The target was a DUF7673 domain-containing protein from Hyphomicrobiales, possibly a single domain of it: MDETTRAAFERLLTIARSDTGQSRRVADFILAWWNAMDLGGFDIADLFAVDEAIARDMATVFAYVASRPVAEYPEAYRTEIEDVIQQWRPDVWAKATEAV

The starting binder was a nanobody: QVQLVESGGGLVQAGGSLRLSCAVSGRLNRYYYVGWFRQAPGKEREFVATISWGDGSTLYADSVKGRFTISRDTAKNMVFLQMNSLKIEDTALYYCAVANTILGPNVVSPSSYDYWGQGTQVTVSS

A model of the two together, with the target as the first chain:
């Protein structure tokens, strides 16, 4: 991951870990890359519902993902992404990590 | 705490078949995948096949598609790899592994698998 994409992703991750109206939409974007099947997809129309700077950072990250010849995930940020899952998908987190 | 024990490896002639087994101890939920990886000497560990514990969905490496079949028995907590039409290039140490896709999303990457068996050797001779 190049420095421009890394910086864009880290800004998005900071926003996703806060608790504003835009934070949920940014979390949806990050989690759609992580595991859309179990954590939900990203509604492209939400690009109209976030600040322009946030939408540009999403476009930067999306362009990076689109350029990958094989599946690649932001695994270096696993700890931070787990926090996002716990905050925005608490029922999934509980089920996935519960010893049953 | 998940523990895995592979069995069924051995020596087989090219064109032959083997069936690998993986006994999984510990409780798996719907978010788990159980997969097979292999490692030949001097090479990186490579993805072979994986199966969802949730719905039984499967995924195969292109190199084994049509020749290998992964299956599961959830009642016995076991996963199997049926290997047909074996080639010399299938020679490797075969590992069974478990991933929780909430914690590790790339089910074809070894990095998503947190628990590994010790491996079983498959050797294909001409």
């Amino acid at each position: 991951m190049d420095e421009t994409t890394r910086a864009a992703f880290e800004r998005l991750l900071t926003i996703a870990r806060s608790d504003t109206g835009q934070s949920r939409r940014v979390a949806d974007f990050i989690l759609a890359w992580w595991n859309a099947m179990d954590l939900g997809g990203f509604d492209i129309a939400d690009l109209f519902a976030v600040d322009e700077a946030i939408a540009r950072d999403m476009a930067t990250v999306f362009a990076y993902v689109a350029s990958r010849p094989v599946a690649e995930y932001p695994e270096a940020y696993r700890t931070e992404i787990e926090d996002v899952i716990q905050q925005w998908r608490p029922d999934v987190w509980a089920k996935a990590t519960e010893a049953v | 705490q998940v523990q895995l024990v592979e069995s069924g490896g051995g020596l087989v002639q090219a064109g032959g078949s083997l069936r690998l087994s993986c006994a999984v101890s510990g409780r798996l939920n719907r978010y788990y995948y159980v997969g097979w990886f292999r490692q030949a000497p001097g090479k990186e560990r490579e993805f072979v096949a994986t199966i969802s514990w949730g719905d039984g969905s499967t995924l195969y490496a292109d190199s084994v598609k049509g020749r290998f079949t992964i299956s599961r028995d959830t009642a016995k907590n076991m996963v199997f790899l049926q290997m047909n039409s074996l080639k010399i290039e299938d020679t490797a140490l075969y590992y069974c592994a478990v991933a929780n896709t909430i914690l590790g999303p790339n089910v074809v990457s070894p990095s998503s698998y947190d628990y590994w068996g010790q491996g079983t050797q498959v050797t294909v001779s001409s």

Both chains are numbered sequentially, without antibody numbering. The binder sat on a largely helical surface, mostly through CDR3, whose Ile102 lay against target Asp38, Leu39, Ile85, Val92 and Ala96, with CDR1 alongside. All structures and binding effects here come from modelling, and none is an experimental result.

## Design 1

S111F+S112A+D114E changed the end of CDR3. Binder Ser111 had hydrogen-bonded to target Glu75, Asp114 had formed a salt bridge with target Arg78, and Ser112 had no stable partner. Predicted affinity was much lower. No reliable pose emerged; phenylalanine cannot supply serine's hydrogen bond, which may have contributed.

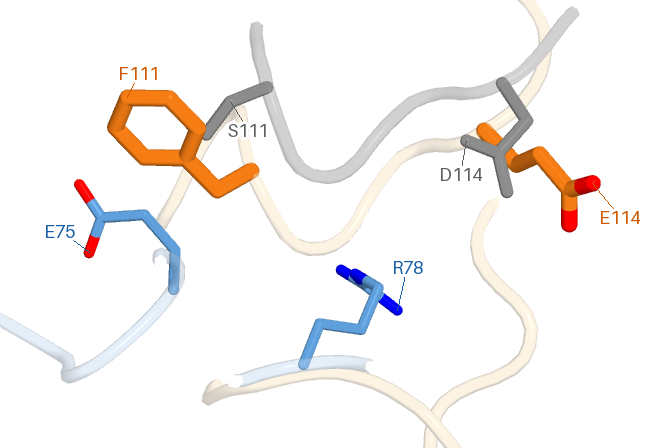
S111F and D114E near Glu75 and Arg78, with old side chains gray, new ones orange and target residues blue. The close-ups each come from a single predicted structure, whose polar contacts are dashed; the text follows the consensus of the predictions, so the two can differ.

## Design 2

In Y31F+A99L+T101P+D114E, binder Tyr31 had rested on target Asp38, Val92, Lys95 and Ala96, and Thr101 had hydrogen-bonded to target Asn35 and Asp38. Asp114 had paired with target Arg78, while Ala99 lacked a lasting contact. The design came out far behind in the prediction. Its placement was uncertain, so contacts could not identify the cause.

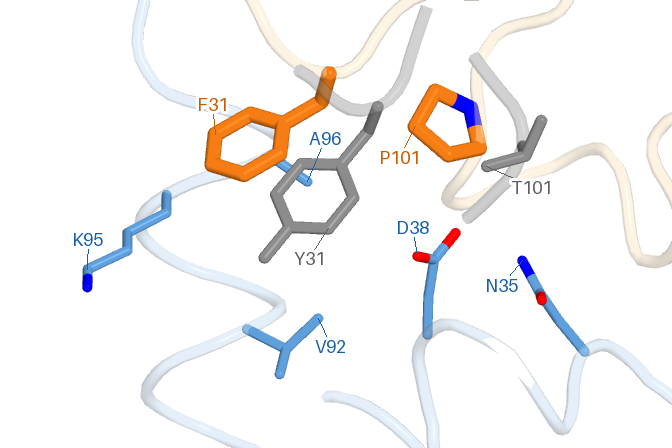
Y31F and T101P near target Asn35, Asp38, Val92, Lys95 and Ala96.

## Design 3

R27Y+Y31F+L103Y+S109K replaced binder Tyr31 again, along with Leu103, which had lain against target Glu82 and Trp93 and bonded through its backbone to target Arg78. Binder Arg27 and Ser109 had only grazed target Val100 and Glu75, respectively. The set was predicted to be very damaging. No dependable pose remained, and tyrosine may have been too bulky for the leucine's site.

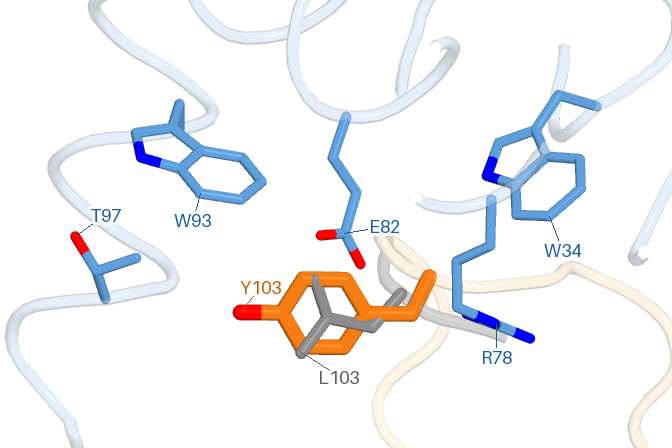
L103Y among target Trp34, Arg78, Glu82 and Trp93.

## Design 4

N29S+Y31G+P105I+S112A altered binder Asn29, hydrogen-bonded to the target's Lys95 backbone, and Pro105, seated on target Trp34 and Tyr73, as well as Tyr31 and the noncontacting Ser112. Predicted affinity was far lower. The binder had no clear placement, plausibly because both the Tyr31 ring and proline's rigidity were gone.

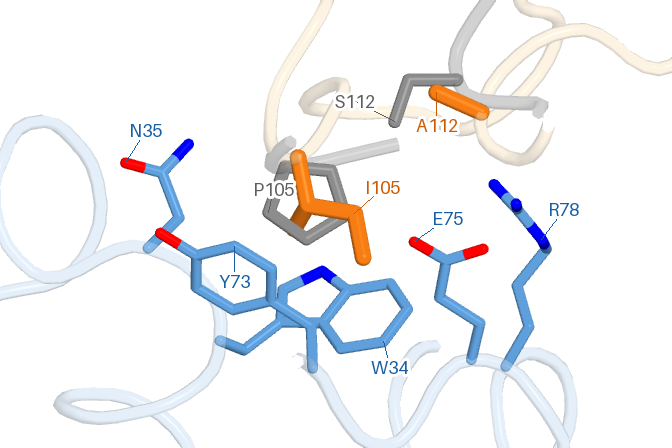
P105I and S112A near target Trp34, Tyr73, Glu75 and Arg78.

## Design 5

D55G+T101P+G104Y combined changes in CDR2 and CDR3. Binder Asp55 had no stable partner, Thr101 had bonded to target Asn35 and Asp38, and Gly104 had brushed target Trp34 and Arg78. This design came out ahead in the prediction and became the running best.

Binder Pro101 kept the backbone bond to target Asn35 but lost the side-chain bonds, and Gly55 made no steady contact. Binder Tyr104 now lay against target Arg78, and Ser57 against target Met37. Aromatic rings pair well with arginine's flat, charged group, a possible source of the gain, though the replacements were not separated.

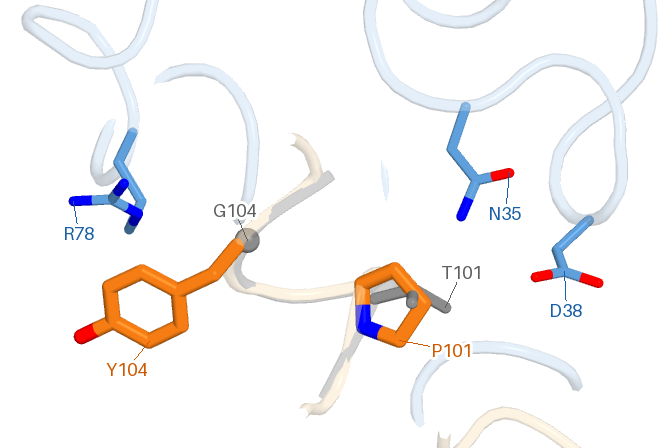
T101P and G104Y near target Asn35, Asp38 and Arg78.

## Design 6

Y31W+I102Y enlarged binder Tyr31, on the target's Val92 patch, and neighboring Ile102, which had filled a mostly hydrophobic site and made a backbone bond to target Trp34. The pair was predicted to be severely damaging. No convincing pose was found, suggesting that at least one site lacked room.

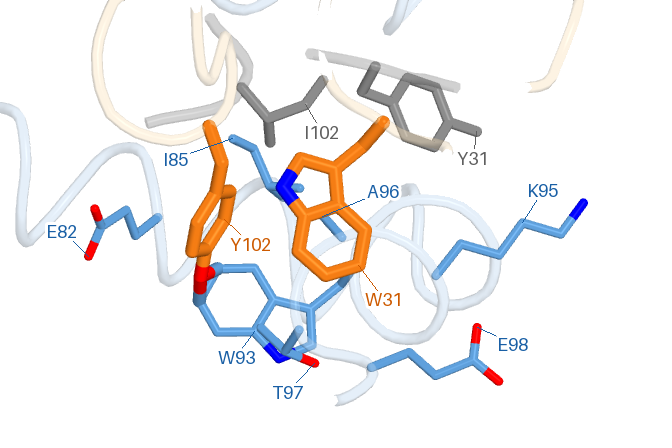
Y31W and I102Y near target Glu82, Ile85, Trp93, Lys95 and Ala96.

## Design 7

R27K+P105L replaced binder Arg27, barely reaching target Val100, and Pro105, on target Trp34 and Tyr73. The prediction put it far behind the running best, with no trustworthy pose. Since R27K was conservative and peripheral, the proline's loss seemed the likelier cause.

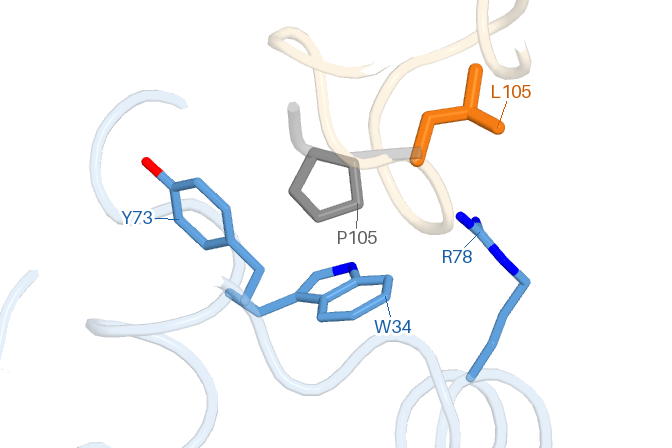
P105L beside target Trp34, Tyr73 and Arg78.

## Design 8

Before R27I+Y33F+Y104W, binder Arg27 and Tyr33 had skimmed target Val100 and Met37, respectively, and Tyr104 had leaned on target Arg78. Predicted affinity was much lower. Binder Ile27 settled on target Val100 and Trp104 reached target Glu75 as well as Arg78, but Phe33 had no steady partner and Ser57 left target Met37. These contacts did not explain so large a drop.

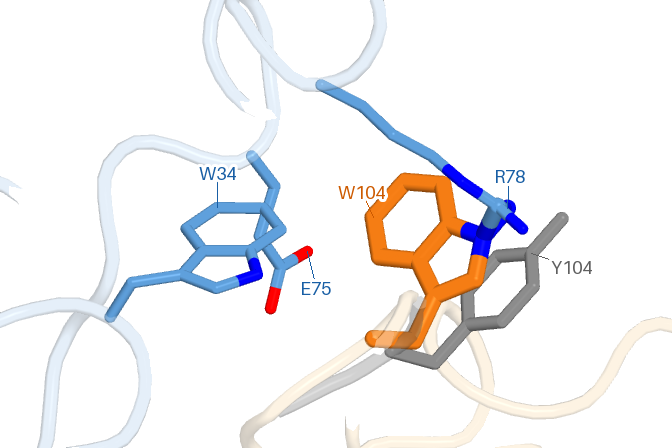
Y104W near target Trp34, Glu75 and Arg78.

## Design 9

Y31F+Y104S+N106D+V108P changed binder Tyr31, Tyr104 on target Arg78, Asn106 on target Tyr73, and the noncontacting Val108. The design finished far behind in the prediction. Its pose was unresolved; losing the ring at 104 or constraining the loop with another proline could have contributed.

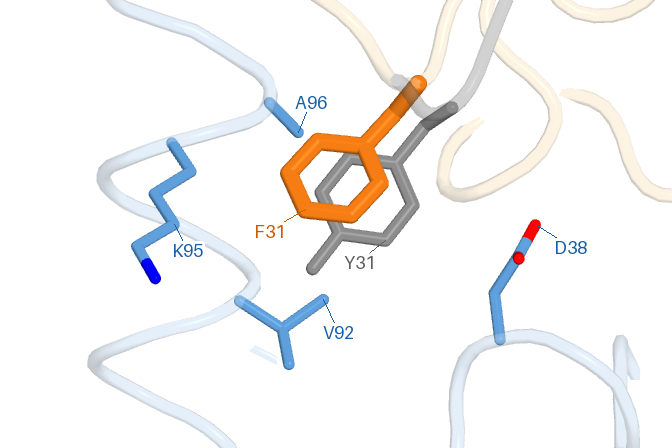
Y31F near target Asp38, Val92, Lys95 and Ala96.

## Design 10

N29S+Y31F+Y104L revisited binder Tyr31 and Tyr104, together with Asn29, now bonded to the backbone of target Lys95 and Ala96. The combination was predicted to be highly damaging. Binder Phe31 and Leu104 kept the same partners, but Ser29 lost its bonds and Ser57 left target Met37. Serine was probably too short to stand in for asparagine, though its share of the loss was unclear.

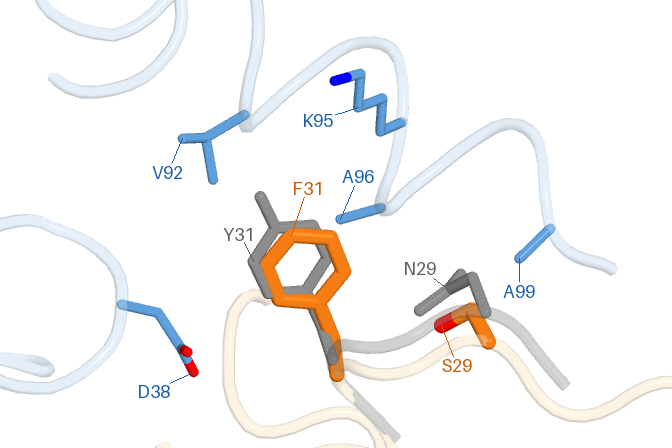
N29S and Y31F near target Asp38, Val92, Lys95 and Ala96.

## Design 11

Y31F+D114E removed the hydroxyl from binder Tyr31, on target Asp38, Val92, Lys95 and Ala96, and lengthened Asp114, which no longer had a steady partner in the running best. Predicted affinity was higher, and both replacements were carried forward. Binder Phe31 kept the same contacts, Glu114 made none, and Arg30 came near the like-charged target Lys95. The contacts did not account for the gain, but the hydroxyl appeared dispensable.

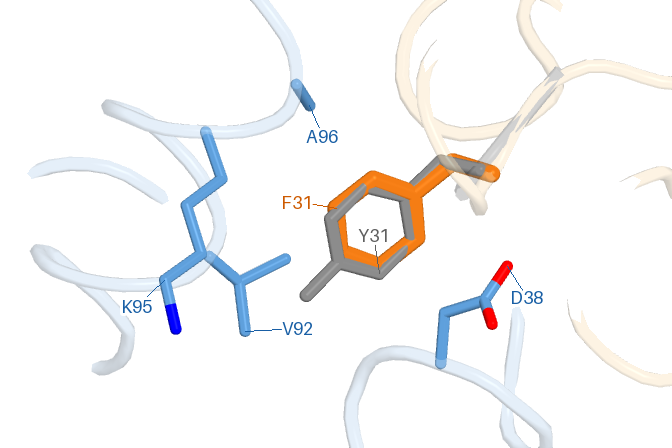
Y31F against target Asp38, Val92, Lys95 and Ala96.

## Design 12

F31Y+N100S+I102P+P105L restored binder Tyr31 and changed Asn100, bonded to the target's Ala96 backbone, Ile102, in the hydrophobic site, and Pro105, on target Trp34 and Tyr73. It came out far behind in the prediction, without a reliable pose. Proline at 102 offers less side chain and no backbone NH, so it may have disturbed both packing and the bond to target Trp34.

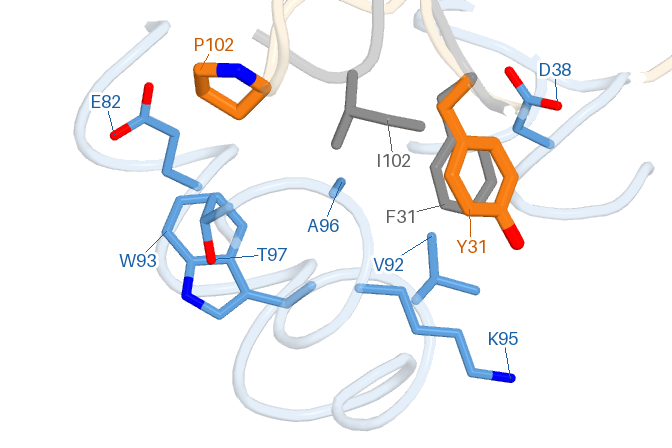
I102P and F31Y overlaid on the earlier pose, near target Asp38, Val92, Trp93 and Ala96.

## Design 13

In R30K+Y32R+N100G+Y104I, binder Arg30 had sat near target Lys95, Tyr32 on target Val100, Asn100 by the target's Ala96 backbone, and Tyr104 on target Arg78. Predicted affinity was far lower. No pose was dependable, perhaps because two rings and a hydrogen-bonding side chain went at once.

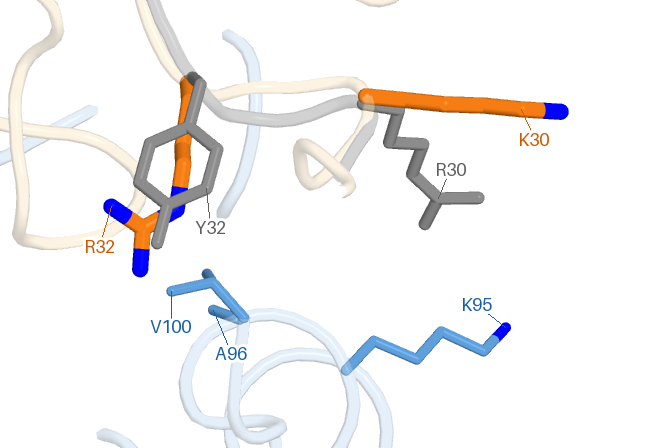
R30K and Y32R overlaid on the earlier pose, near target Lys95, Ala96 and Val100.

## Design 14

R30I+P101D+P105T replaced binder Arg30, near target Lys95, Pro101, backbone-bonded to target Asn35, and Pro105, on target Trp34 and Tyr73. The changes were predicted to be strongly damaging, and the placement was uncertain. Binder Asp101 might have been repelled by target Asp38, and the ring at 105 was again missing.

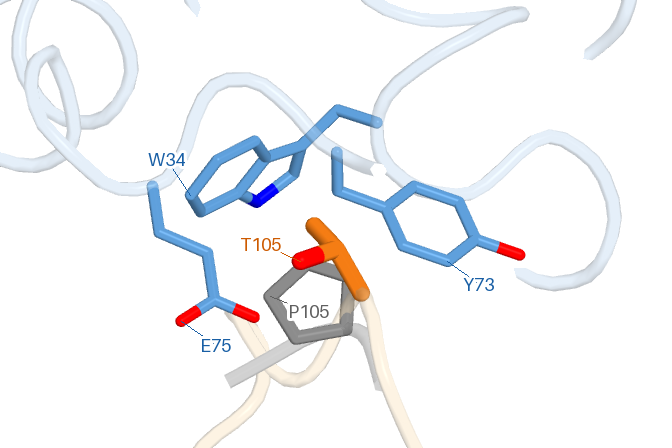
P105T near target Trp34, Tyr73 and Glu75.

## Design 15

F31Y+S57T+P101L+P105T altered binder Phe31 on the target's Val92 patch, Ser57 on target Met37, and the same two prolines. The prediction left it far behind. No clear pose emerged, as with each earlier replacement of Pro105, though leucine's bulk at 101 could also have mattered.

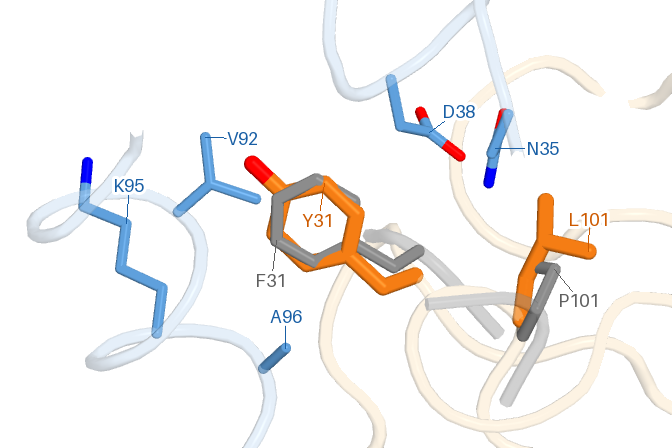
F31Y and P101L near target Asn35, Asp38, Val92, Lys95 and Ala96.

## Design 16

F31Y+Y33D+S52T+P101A changed binder Phe31 on the target's Val92 patch, Tyr33, just touching target Met37, the noncontacting Ser52, and Pro101, bonded to target Asn35. The set was predicted to be advantageous and became the running best.

Binder Tyr31 and Ala101 preserved their positions' contacts, Thr52 grazed target Met37, and Asp33 had no steady partner. Binder Arg30 no longer approached target Lys95. Relief of that repulsion may have helped, but no single replacement could be credited.

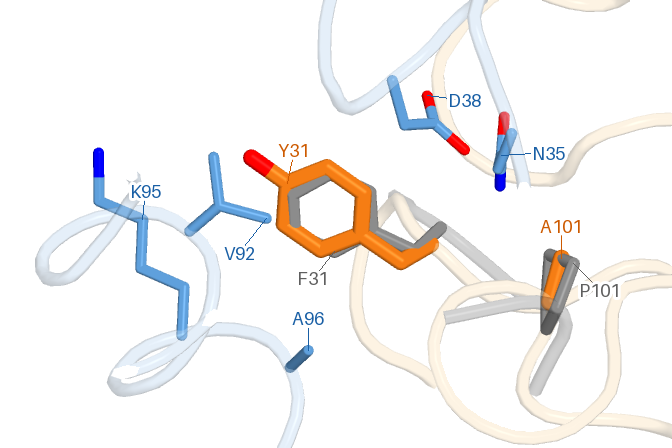
F31Y and P101A near target Asn35, Asp38, Val92, Lys95 and Ala96.

## Design 17

Y31F+Y104N replaced binder Tyr31, on its usual patch, and Tyr104, on target Arg78. Predicted affinity was lower. Binder Phe31 kept its partners, but Asn104 scarcely reached target Arg78 and Leu103 lost target Glu82. As phenylalanine had been accommodated at 31 before, the smaller side chain at 104 was the likelier cause.

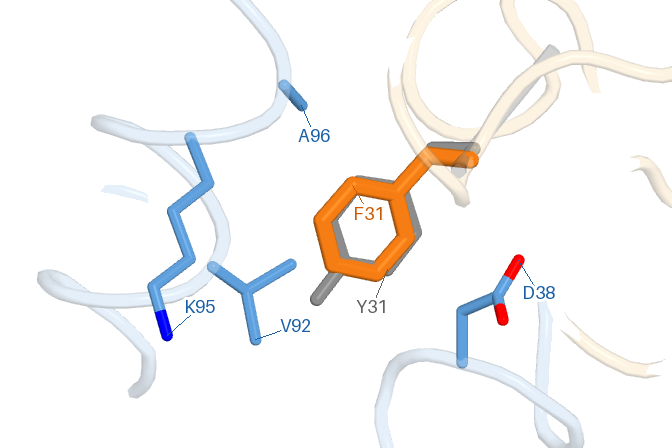
Y31F beside target Asp38, Val92, Lys95 and Ala96.

## What the predictions favor

The overall best was design 16, far ahead of the start in the prediction and with a confidently modelled interface. It carried Y33D+S52T+D55G+T101A+G104Y+D114E: QVQLVESGGGLVQAGGSLRLSCAVSGRLNRYYDVGWFRQAPGKEREFVATITWGGGSTLYADSVKGRFTISRDTAKNMVFLQMNSLKIEDTALYYCAVANAILYPNVVSPSSYEYWGQGTQVTVSS

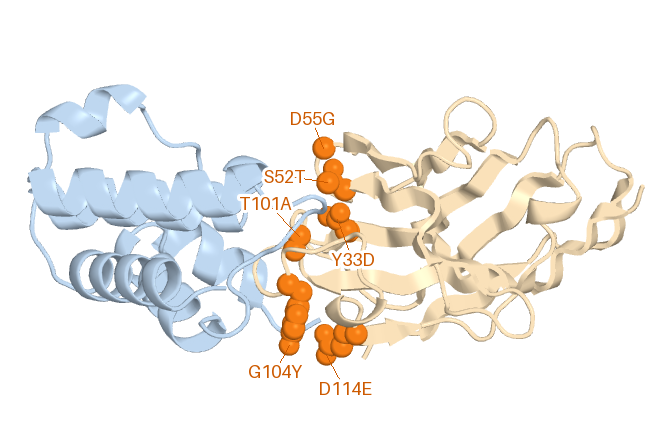
The final complex, with the target pale blue, the binder pale orange and side chains differing from the start as orange spheres.

Every replacement came in company, so these preferences are inferences. The predictions favor a CDR3 core of Ile102 against target Leu39, Ile85, Val92 and Ala96, Leu103 against target Glu82 and Trp93, Tyr104 against target Arg78, and Pro105 against target Trp34 and Tyr73. Binder position 101 suited compact alanine or proline, retaining the backbone bond to target Asn35. Binder position 31 accepted tyrosine or phenylalanine, while Asn29 and Asn100 anchored the target backbone around Lys95 and Ala96.

The predictions argue against enlarging binder positions 102 or 103, replacing Pro105, or shortening those asparagines. They also disfavor glycine or tryptophan at 31, leucine or aspartate at 101, and exchanging Tyr104 for tryptophan or a smaller side chain.